# Nanobody substitutions against a Spo0A domain protein

The target was the sporulation initiation factor Spo0A C-terminal domain-containing protein from Flavonifractor plautii.

Target sequence: MTNFTLSPTFDAANASQKAELLLRRLGVRRNLVGFDYTVYMSVQVAANPSSLQLITKRLYRETAKQFHTTSIAVERAVRTVIGDCWKLEDHSLLDTLAGRRLTRSPSNSVFIDLVAGYLRYPLS

Starting nanobody, numbered sequentially along the chain: QVKLEESGGGLVQAGGSLRLSCAASGSTSSIFHMGWFRQAPGKEREFVADISVKDGRTYYADSVKGRFTIYRDNYKNTVYLQMNSLKPEDTAVYYCNAFTSDRLREYWGQGTQVTVSS

The two are predicted to dock like this:
């Protein structure tokens, strides 16, 4: 897992663990390659929220470099992660994370923003 | 607030079994998941097992899969961890965890020591 350089008070290792557990609780299969991509991207955005504005130009590319893959593969893999979260029978945790009842699955950028927002709260 | 009380830790020989219990009290209606983590001295706390309160779905760390079983009492906010085929590397303080859906908040017990001797 890559360390952040932007804030001395942000604990990237703690945030990665928190993101992993959230994804498991959202129902994401651990063997999806997008699992690790989503953790990485969410931690990056949690440390530096402006990086989300550059998802196509920067965040996917940086993630692809970190994991030795392509930007297109990263984008597709995150969509698959969201698919696991969106299963029709029970997406109530995803609704709580969003703060509203969702009528359609979120975009990659919305989903990453929701996870990153969760990571910014102190651990109990 | 949610309070968690663990019990069932102790000393056991390698290959043995132990069952941990965790009882939740307080504002328990919003608990969405309960689970177990563990921490050896000088190491990071690591995930062990988790169970969904709503549908009973479980998942496990790879290191314990097939050996540990998490389950819940239908009538109580109590979760159990049955630990079989214990190994010395399972030695740790085991922490109960509860996750609430209304605030996405984690609650932790004080921990119970499990020691596996060779």
């Amino acid at each position: 897992m890559t360390n952040f350089t932007l804030s001395p008070t942000f604990d990237a290792a703690n945030a990665s663990q928190k993101a992993e557990l959230l994804l498991r609780r959202l129902g994401v299969r651990r063997n999806l390659v997008g699992f690790d991509y989503t953790v990485y991207m969410s931690v990056q955005v949690a440390a530096n929220p402006s990086s989300l504005q550059l998802i196509t130009k920067r965040l996917y590319r940086e993630t692809a470099k970190q994991f030795h893959t392509t930007s297109i593969a990263v984008e597709r893999a995150v969509r698959t992660v969201i698919g696991d979260c969106w299963k029709l029978e029970d997406h109530s945790l995803l609704d709580t994370l969003a703060g509203r009842r969702l009528t359609r699955s979120p975009s990659n950028s919305v989903f990453i923003d929701l996870v990153a927002g969760y990571l910014r709260y102190p651990l109990s | 607030q949610v309070k968690l009380e663990e019990s069932g830790g102790g000393l056991v020989q390698a290959g043995g079994s132990l069952r941990l219990s965790c009882a939740a009290s307080g504002s328990t209606s919003s608990i969405f998941h309960m689970g177990w983590f563990r921490q050896a001295p000088g190491k990071e706390r690591e995930f062990v097992a988790d169970i969904s309160v709503k549908d009973g779905r479980t998942y496990y760390a790879d290191s314990v899969k097939g050996r540990f079983t998490i389950y819940r009492d239908n009538y109580k906010n109590t979760v159990y961890l049955q630990m079989n085929s214990l190994k010395p590397e399972d030695t740790a303080v085991y922490y109960c965890n509860a996750f609430t859906s209304d605030r996405l908040r984690e609650y932790w017990g004080q921990g119970t020591q499990v020691t596996v001797s060779s």

All structures and binding outcomes here were computed, not measured.

## Design 1: L104V

In the starting nanobody, Leu104 of CDR3 rested against the target's Thr96, Leu97 and Tyr118. Shortening it to valine gave a design that ranked worse, so the starting sequence remained the working design. The variant could not be placed reliably on the target. Valine is also hydrophobic, but it may have lacked the reach to fit this surface closely.

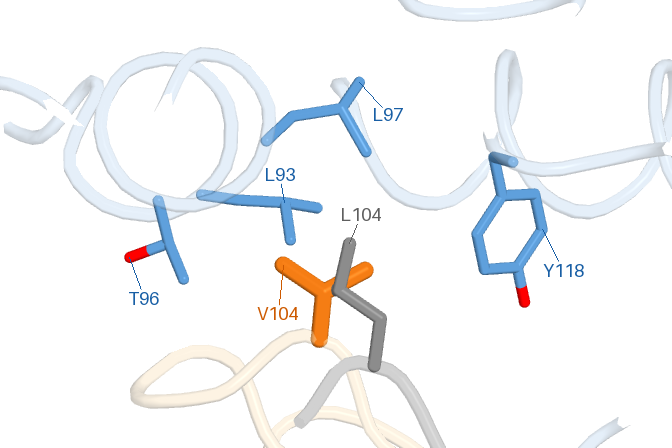
L104V, with the old side chain in gray, the new one in orange, and target residues Leu93, Thr96, Leu97 and Tyr118 in blue. The close-ups each come from a single predicted structure, whose polar contacts are dashed; a bond that most other predictions lack is treated as absent in the text.

## Design 2: F99Y

This substitution added a hydroxyl to CDR3's Phe99, whose ring lay against the target's Arg25, Leu93 and Tyr118. It was predicted to weaken binding greatly and was dropped. No dependable binding arrangement emerged. One possible explanation is that the ring occupied a snug site with little tolerance for extra length or polarity.

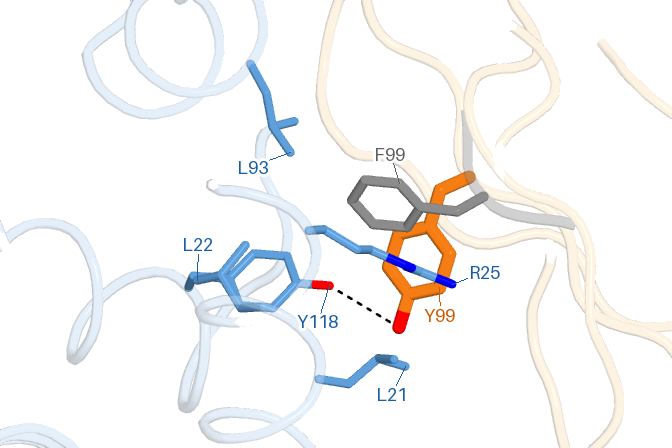
F99Y among target residues Leu21, Leu22, Arg25, Leu93 and Tyr118.

## Design 3: R105K

Arg105 in CDR3, which only grazed the target's Ser124, became lysine. The result ranked better and became the working design. Lys105 held no consistent contact with the target, but the nanobody shifted and its Ser101 gained a backbone hydrogen bond to target Thr96. With the positive charge preserved, the benefit probably arose indirectly, through the way the loop sat.

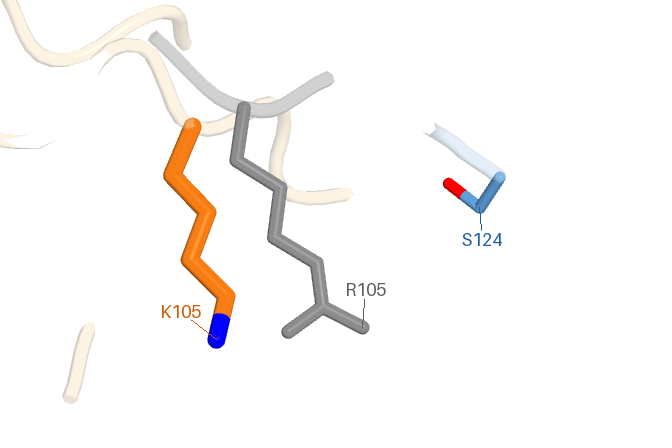
R105K beside the target's Ser124.

## Design 4: R57H

Histidine replaced Arg57, a CDR2 residue in marginal contact with the target's Arg24, Arg25, Gly27 and Leu88. This ranked worse than the working design, and arginine stayed. His57 found no lasting partner, suggesting that arginine's long, flexible side chain reached a surface that the shorter ring could not.

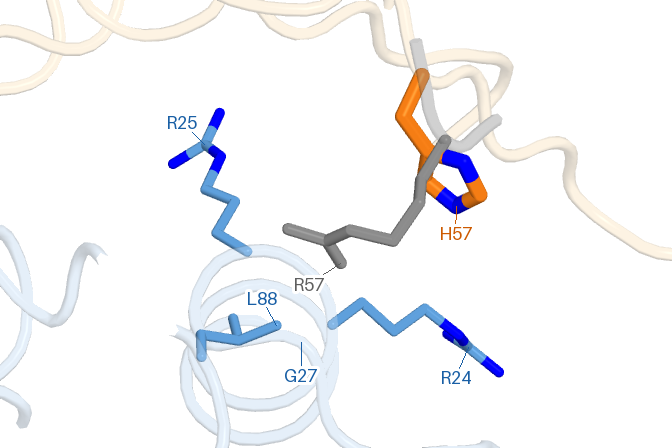
R57H near target residues Arg24, Arg25, Gly27 and Leu88.

## Design 5: S101Y

Ser101 in CDR3 touched the target's Leu93 and made a backbone hydrogen bond to its Thr96. With tyrosine in this position, predicted binding weakened sharply, and the substitution was discarded. The modelled complex was too uncertain to assign new contacts. The long, rigid aromatic side chain may have been hard to accommodate against the target helix.

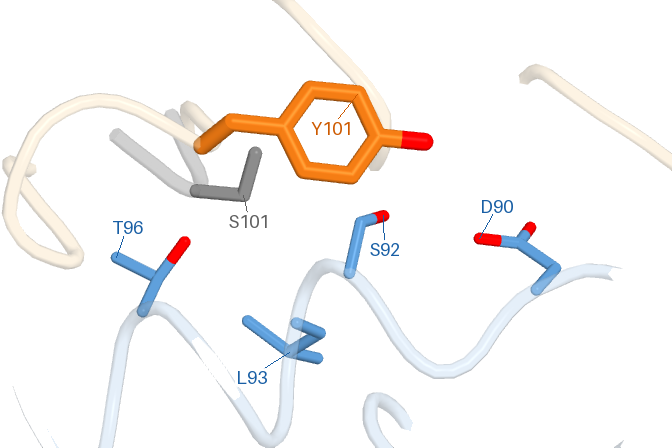
S101Y with the target's Asp90, Ser92, Leu93 and Thr96.

## Design 6: F32L

In CDR1, Phe32 leaned on the target's Leu93. Exchanging it for leucine left the ranking about the same, so the working design kept phenylalanine. Leu32 maintained the contact, although the binder's Ser101 lost its backbone hydrogen bond to target Thr96. An aromatic ring was apparently unnecessary for covering this hydrophobic spot.

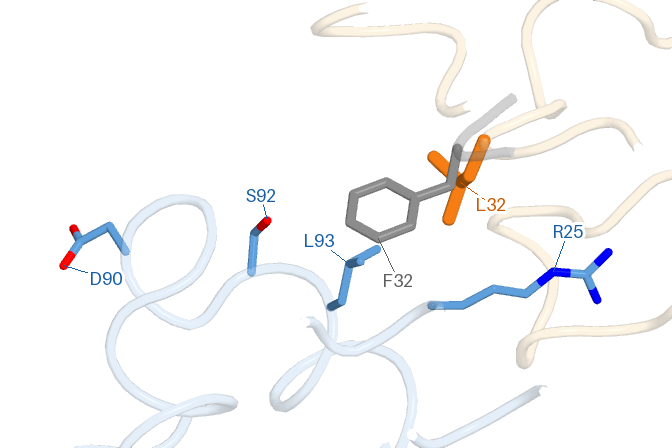
F32L alongside target residues Arg25, Asp90, Ser92 and Leu93.

## Design 7: Y59F

Tyr59 in CDR2 lay along the target's Arg24 and hydrogen-bonded to that residue's backbone. Removing its hydroxyl to give phenylalanine was predicted to strengthen binding, and the working design became Y59F/R105K.

Phe59 still met Arg24 and now also touched target Leu21. Elsewhere, the binder lost a salt bridge from Lys54 to target Asp90 and a hydrogen bond from Asn97 to target Arg25. Better nonpolar packing plausibly outweighed these losses, since polar groups must give up interactions with water to pair across an interface.

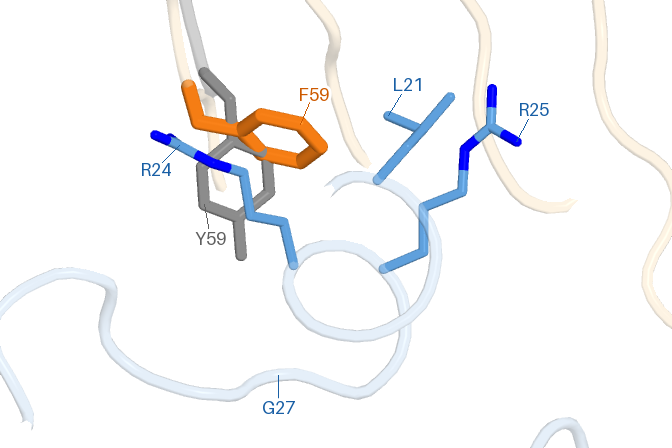
Y59F next to the target's Leu21, Arg24, Arg25 and Gly27.

## Design 8: D50L

Leucine took the place of Asp50, a CDR2 residue that formed a salt bridge with the target's Arg25. The design ranked far worse and was set aside.

Leu50 made contact with target Leu21 and Arg25 but offered no countercharge. The binder's Phe47 moved from target Leu21 to Arg24, while its Arg57 and Phe59 lost their contacts with Arg24. New hydrogen bonds, from binder His33 to target Arg25 and binder Glu44 to target Gln17, apparently could not compensate. The missing charge pair was the likeliest cause.

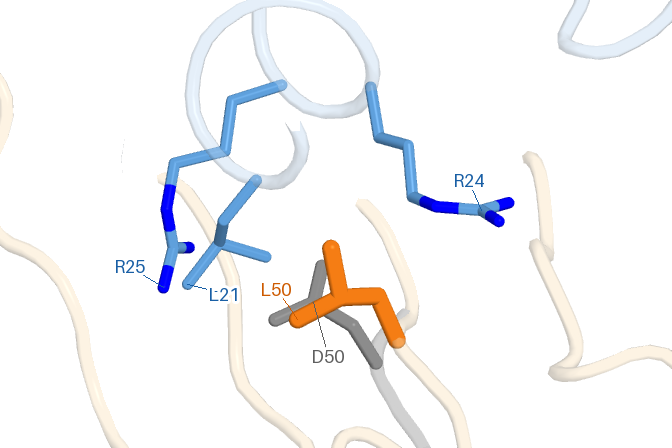
D50L with target residues Leu21, Arg24 and Arg25.

## Design 9: S101L

Ser101 in CDR3, whose contact at this stage was a backbone hydrogen bond to the target's Thr96, became leucine. This design ranked far better, making Y59F/S101L/R105K the working design.

Leu101 settled against target Ser92, Leu93 and Thr96, and the binder's Lys54 came to rest on target Asp90, restoring their salt bridge. Leucine probably covered helical surface that serine was too small to fill, with a shape that fitted where tyrosine's had not. A poor result with one large residue had therefore not ruled out another.

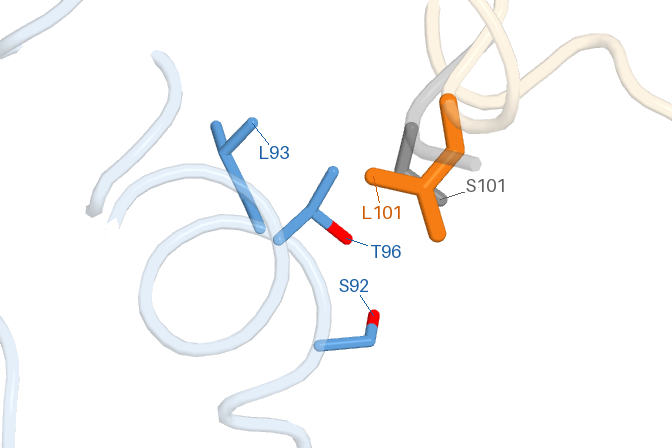
S101L beside the target's Ser92, Leu93 and Thr96.

## Design 10: L104R

Arginine was substituted for Leu104 in CDR3, which now sat against the target's Thr96 and Tyr118. Binding was predicted to weaken severely, so leucine was retained. The variant had no trustworthy position on the target. A long, charged side chain was presumably a poor match for a patch that had accommodated a nonpolar one.

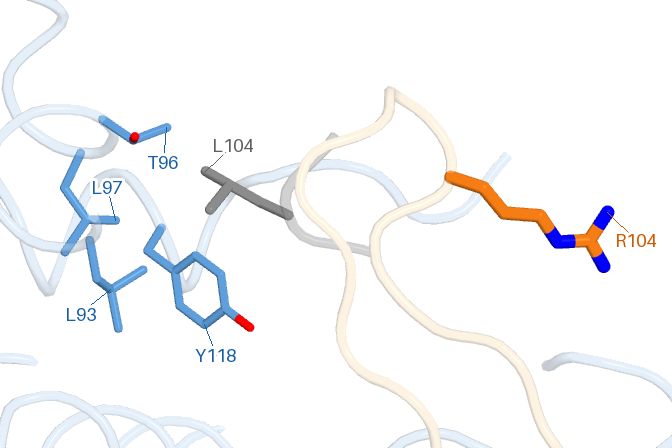
L104R laid onto the earlier design's pose, with target residues Leu93, Thr96, Leu97 and Tyr118.

## Design 11: D50H

Here Asp50, the CDR2 salt-bridge partner of the target's Arg25, was changed to histidine. The variant ranked far worse and was not carried forward. His50 touched Arg25 without forming a salt bridge, and the nanobody shifted. Its Arg57 lost contact with target Leu88 and its hydrogen bond to the Arg25 backbone, while its Phe59 left target Leu21. Since neither leucine nor a polar ring could stand in for aspartate, the negative charge seemed to be what mattered.

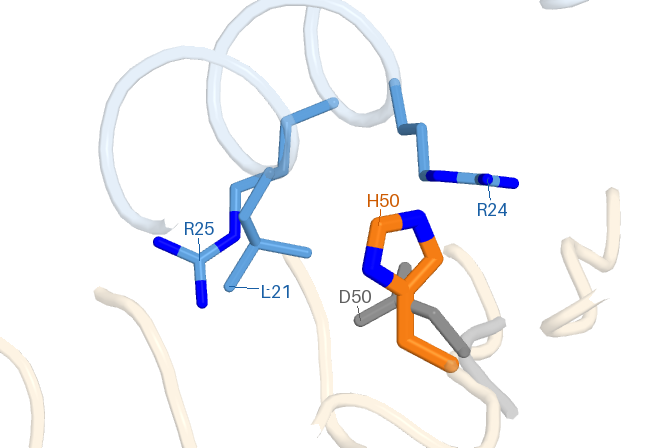
D50H near the target's Leu21, Arg24 and Arg25.

## Design 12: K54H

Lys54 in CDR2 lay against the target's Asp90 and formed a salt bridge with it. Histidine made little difference to predicted binding, and lysine remained in the working design. His54 hydrogen-bonded to the same aspartate, so a polar contact seemed able to replace this particular charge pair.

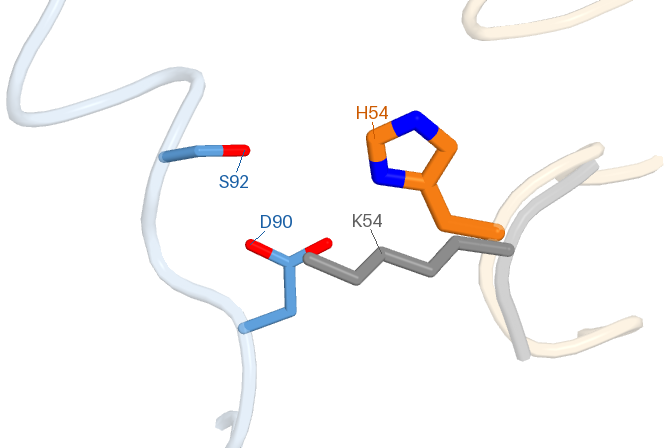
K54H with target residues Asp90 and Ser92.

## Design 13: R103F

Phenylalanine replaced Arg103, a CDR3 residue that merely brushed the target's Tyr121. The two designs ranked about equally, and the substitution was not adopted. Phe103 was just as peripheral, which probably explains why such a large change in chemistry mattered so little.

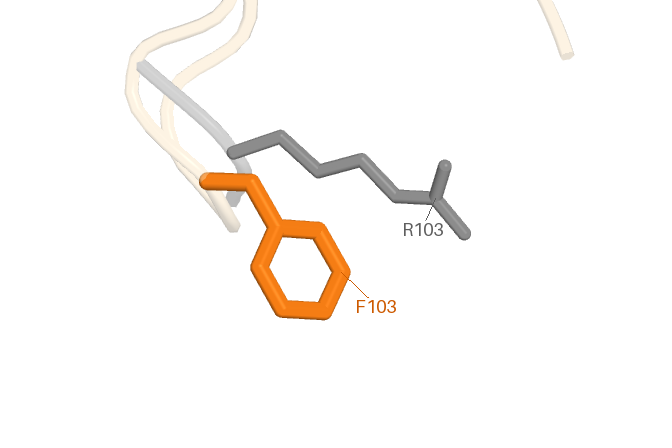
R103F, with no target residue close enough to be drawn.

## Design 14: F99H

Phe99 of CDR3, in contact with the target's Arg25 and Leu93, was exchanged for the smaller, more polar ring of histidine. A large predicted weakening of binding followed, and phenylalanine stayed.

His99 touched target Leu21 and Arg25 and hydrogen-bonded to Arg25 and Tyr118, but no longer reached Leu93. The nanobody shifted, with its Phe47 moving off target Leu21 and its Lys54 separating from target Asp90. The added hydrogen bonds seemed a poor trade for a well-fitted nonpolar ring.

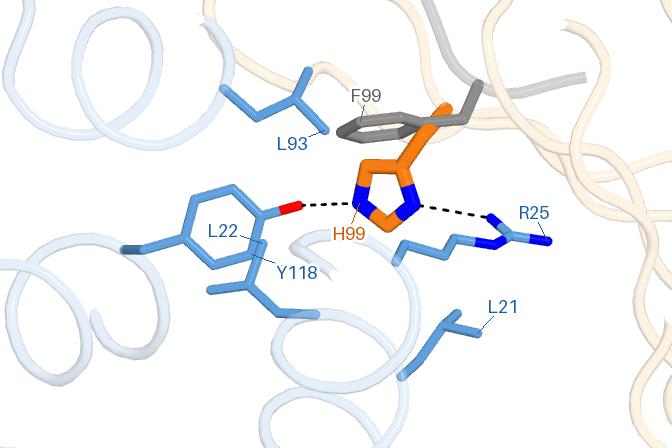
F99H among the target's Leu21, Leu22, Arg25, Leu93 and Tyr118.

## Design 15: L104V

Valine was tried again at CDR3 position 104, now in the Y59F/S101L/R105K background, where leucine met the target's Thr96 and Tyr118. It ranked worse and was left out. Val104 kept both partners, while the binder's Arg57 lost contact with target Leu88. The local contacts alone did not explain the decline, though a shorter side chain may touch the same residues less snugly.

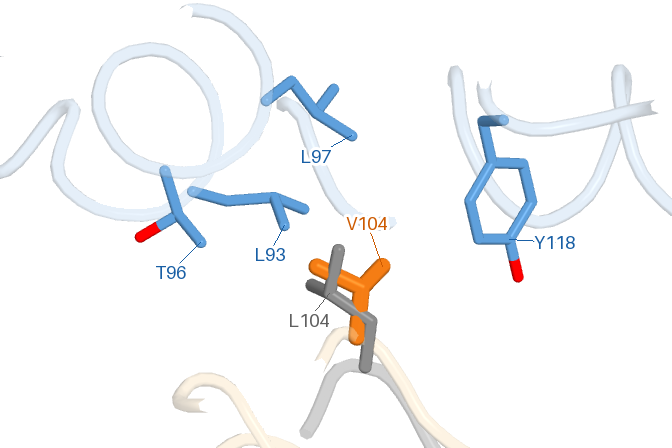
L104V beside target residues Leu93, Thr96, Leu97 and Tyr118.

## Design 16: F99L

This substitution put leucine where the Phe99 ring of CDR3 pressed against the target's Arg25 and Leu93. It ranked far worse, leaving the working design unchanged.

Leu99 touched the same residues, but the binder lost the Glu106 salt bridge to target Arg25 and the Tyr60 backbone hydrogen bond to target Arg24, despite gaining other contacts. Together with the tyrosine and histidine results, this suggested that hydrophobicity or a ring alone was insufficient. Phenylalanine's flat, nonpolar face may have helped position Arg25 for its other partners.

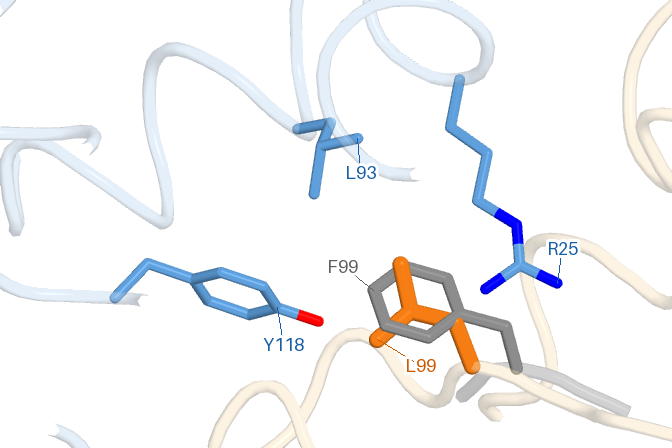
F99L with the target's Arg25, Leu93 and Tyr118.

## Design 17: F32M

Methionine replaced Phe32, the CDR1 neighbor of the target's Leu93. Predicted binding was essentially unchanged, and the working design kept Phe32. Met32 preserved the contact, as leucine had, supporting the view that this position accepted hydrophobic side chains of several shapes.

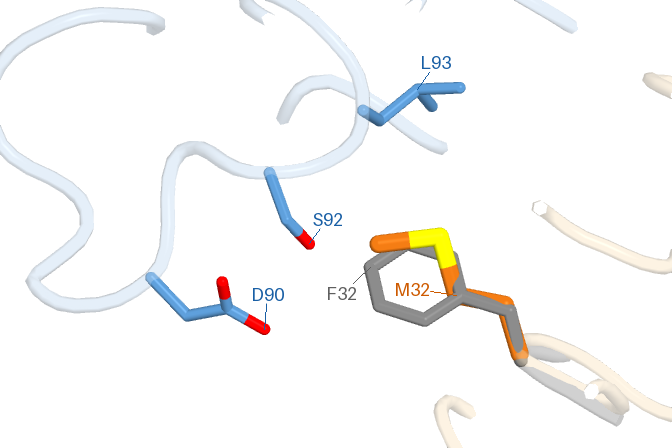
F32M near target residues Asp90, Ser92 and Leu93.

## Design 18: E106Y

Glu106 in CDR3, which formed a salt bridge with the target's Arg25, became tyrosine. The design ranked far worse and was discarded. Its placement on the target was unresolved, so its contacts were unknown. Loss of the negative charge was a likely cause, although the bulk of the ring could also have contributed.

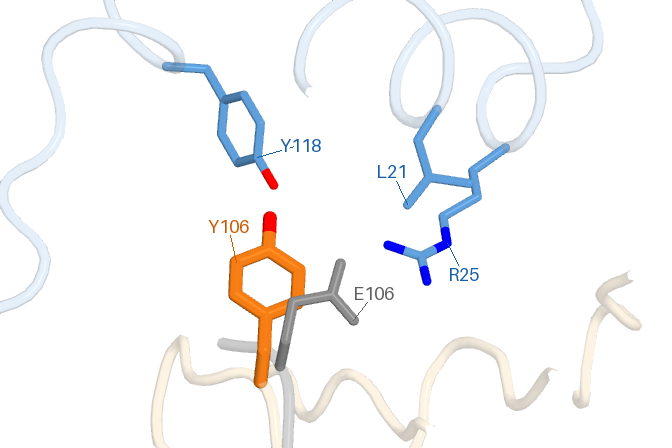
E106Y laid onto the earlier design's pose, with the target's Leu21, Arg25 and Tyr118.

## The final design: Y59F/S101L/R105K

The best design overall was design 9, carrying Y59F/S101L/R105K. It ranked far better than the starting nanobody, and its interface was predicted with confidence.

Final sequence: QVKLEESGGGLVQAGGSLRLSCAASGSTSSIFHMGWFRQAPGKEREFVADISVKDGRTFYADSVKGRFTIYRDNYKNTVYLQMNSLKPEDTAVYYCNAFTLDRLKEYWGQGTQVTVSS

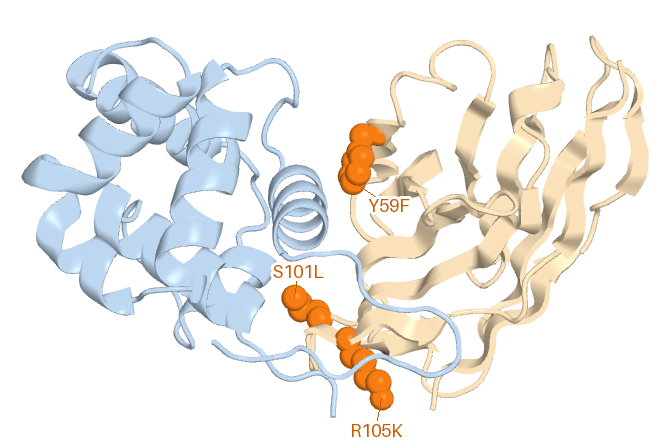
The whole final complex, with the target in pale blue, the binder in pale orange, and the Y59F/S101L/R105K side chains as orange spheres.

## What this target wants from a binder

The predictions favored a binder organized around the target's Arg25, with acidic side chains at binder positions 50 and 106 to pair with its charge and phenylalanine at 99 lying against it. Around that center they favored nonpolar packing: leucine at 101 against target Ser92, Leu93 and Thr96, leucine at 104 against target Thr96 and Tyr118, and phenylalanine at 59 against target Leu21, Arg24 and Arg25. The binder's His33, Phe37 and Phe47 also lined the interface but were never varied.

Arginine was preferred to histidine at binder position 57, and lysine to arginine at 105, the latter probably for an indirect reason. There was more freedom at 32, which accepted leucine or methionine, at 54, which accepted histidine, and at the peripheral position 103.

The predictions argued against removing either acidic partner of target Arg25, replacing the binder's Phe99 even with a close relative, shortening or charging its Leu104, and placing tyrosine at 101.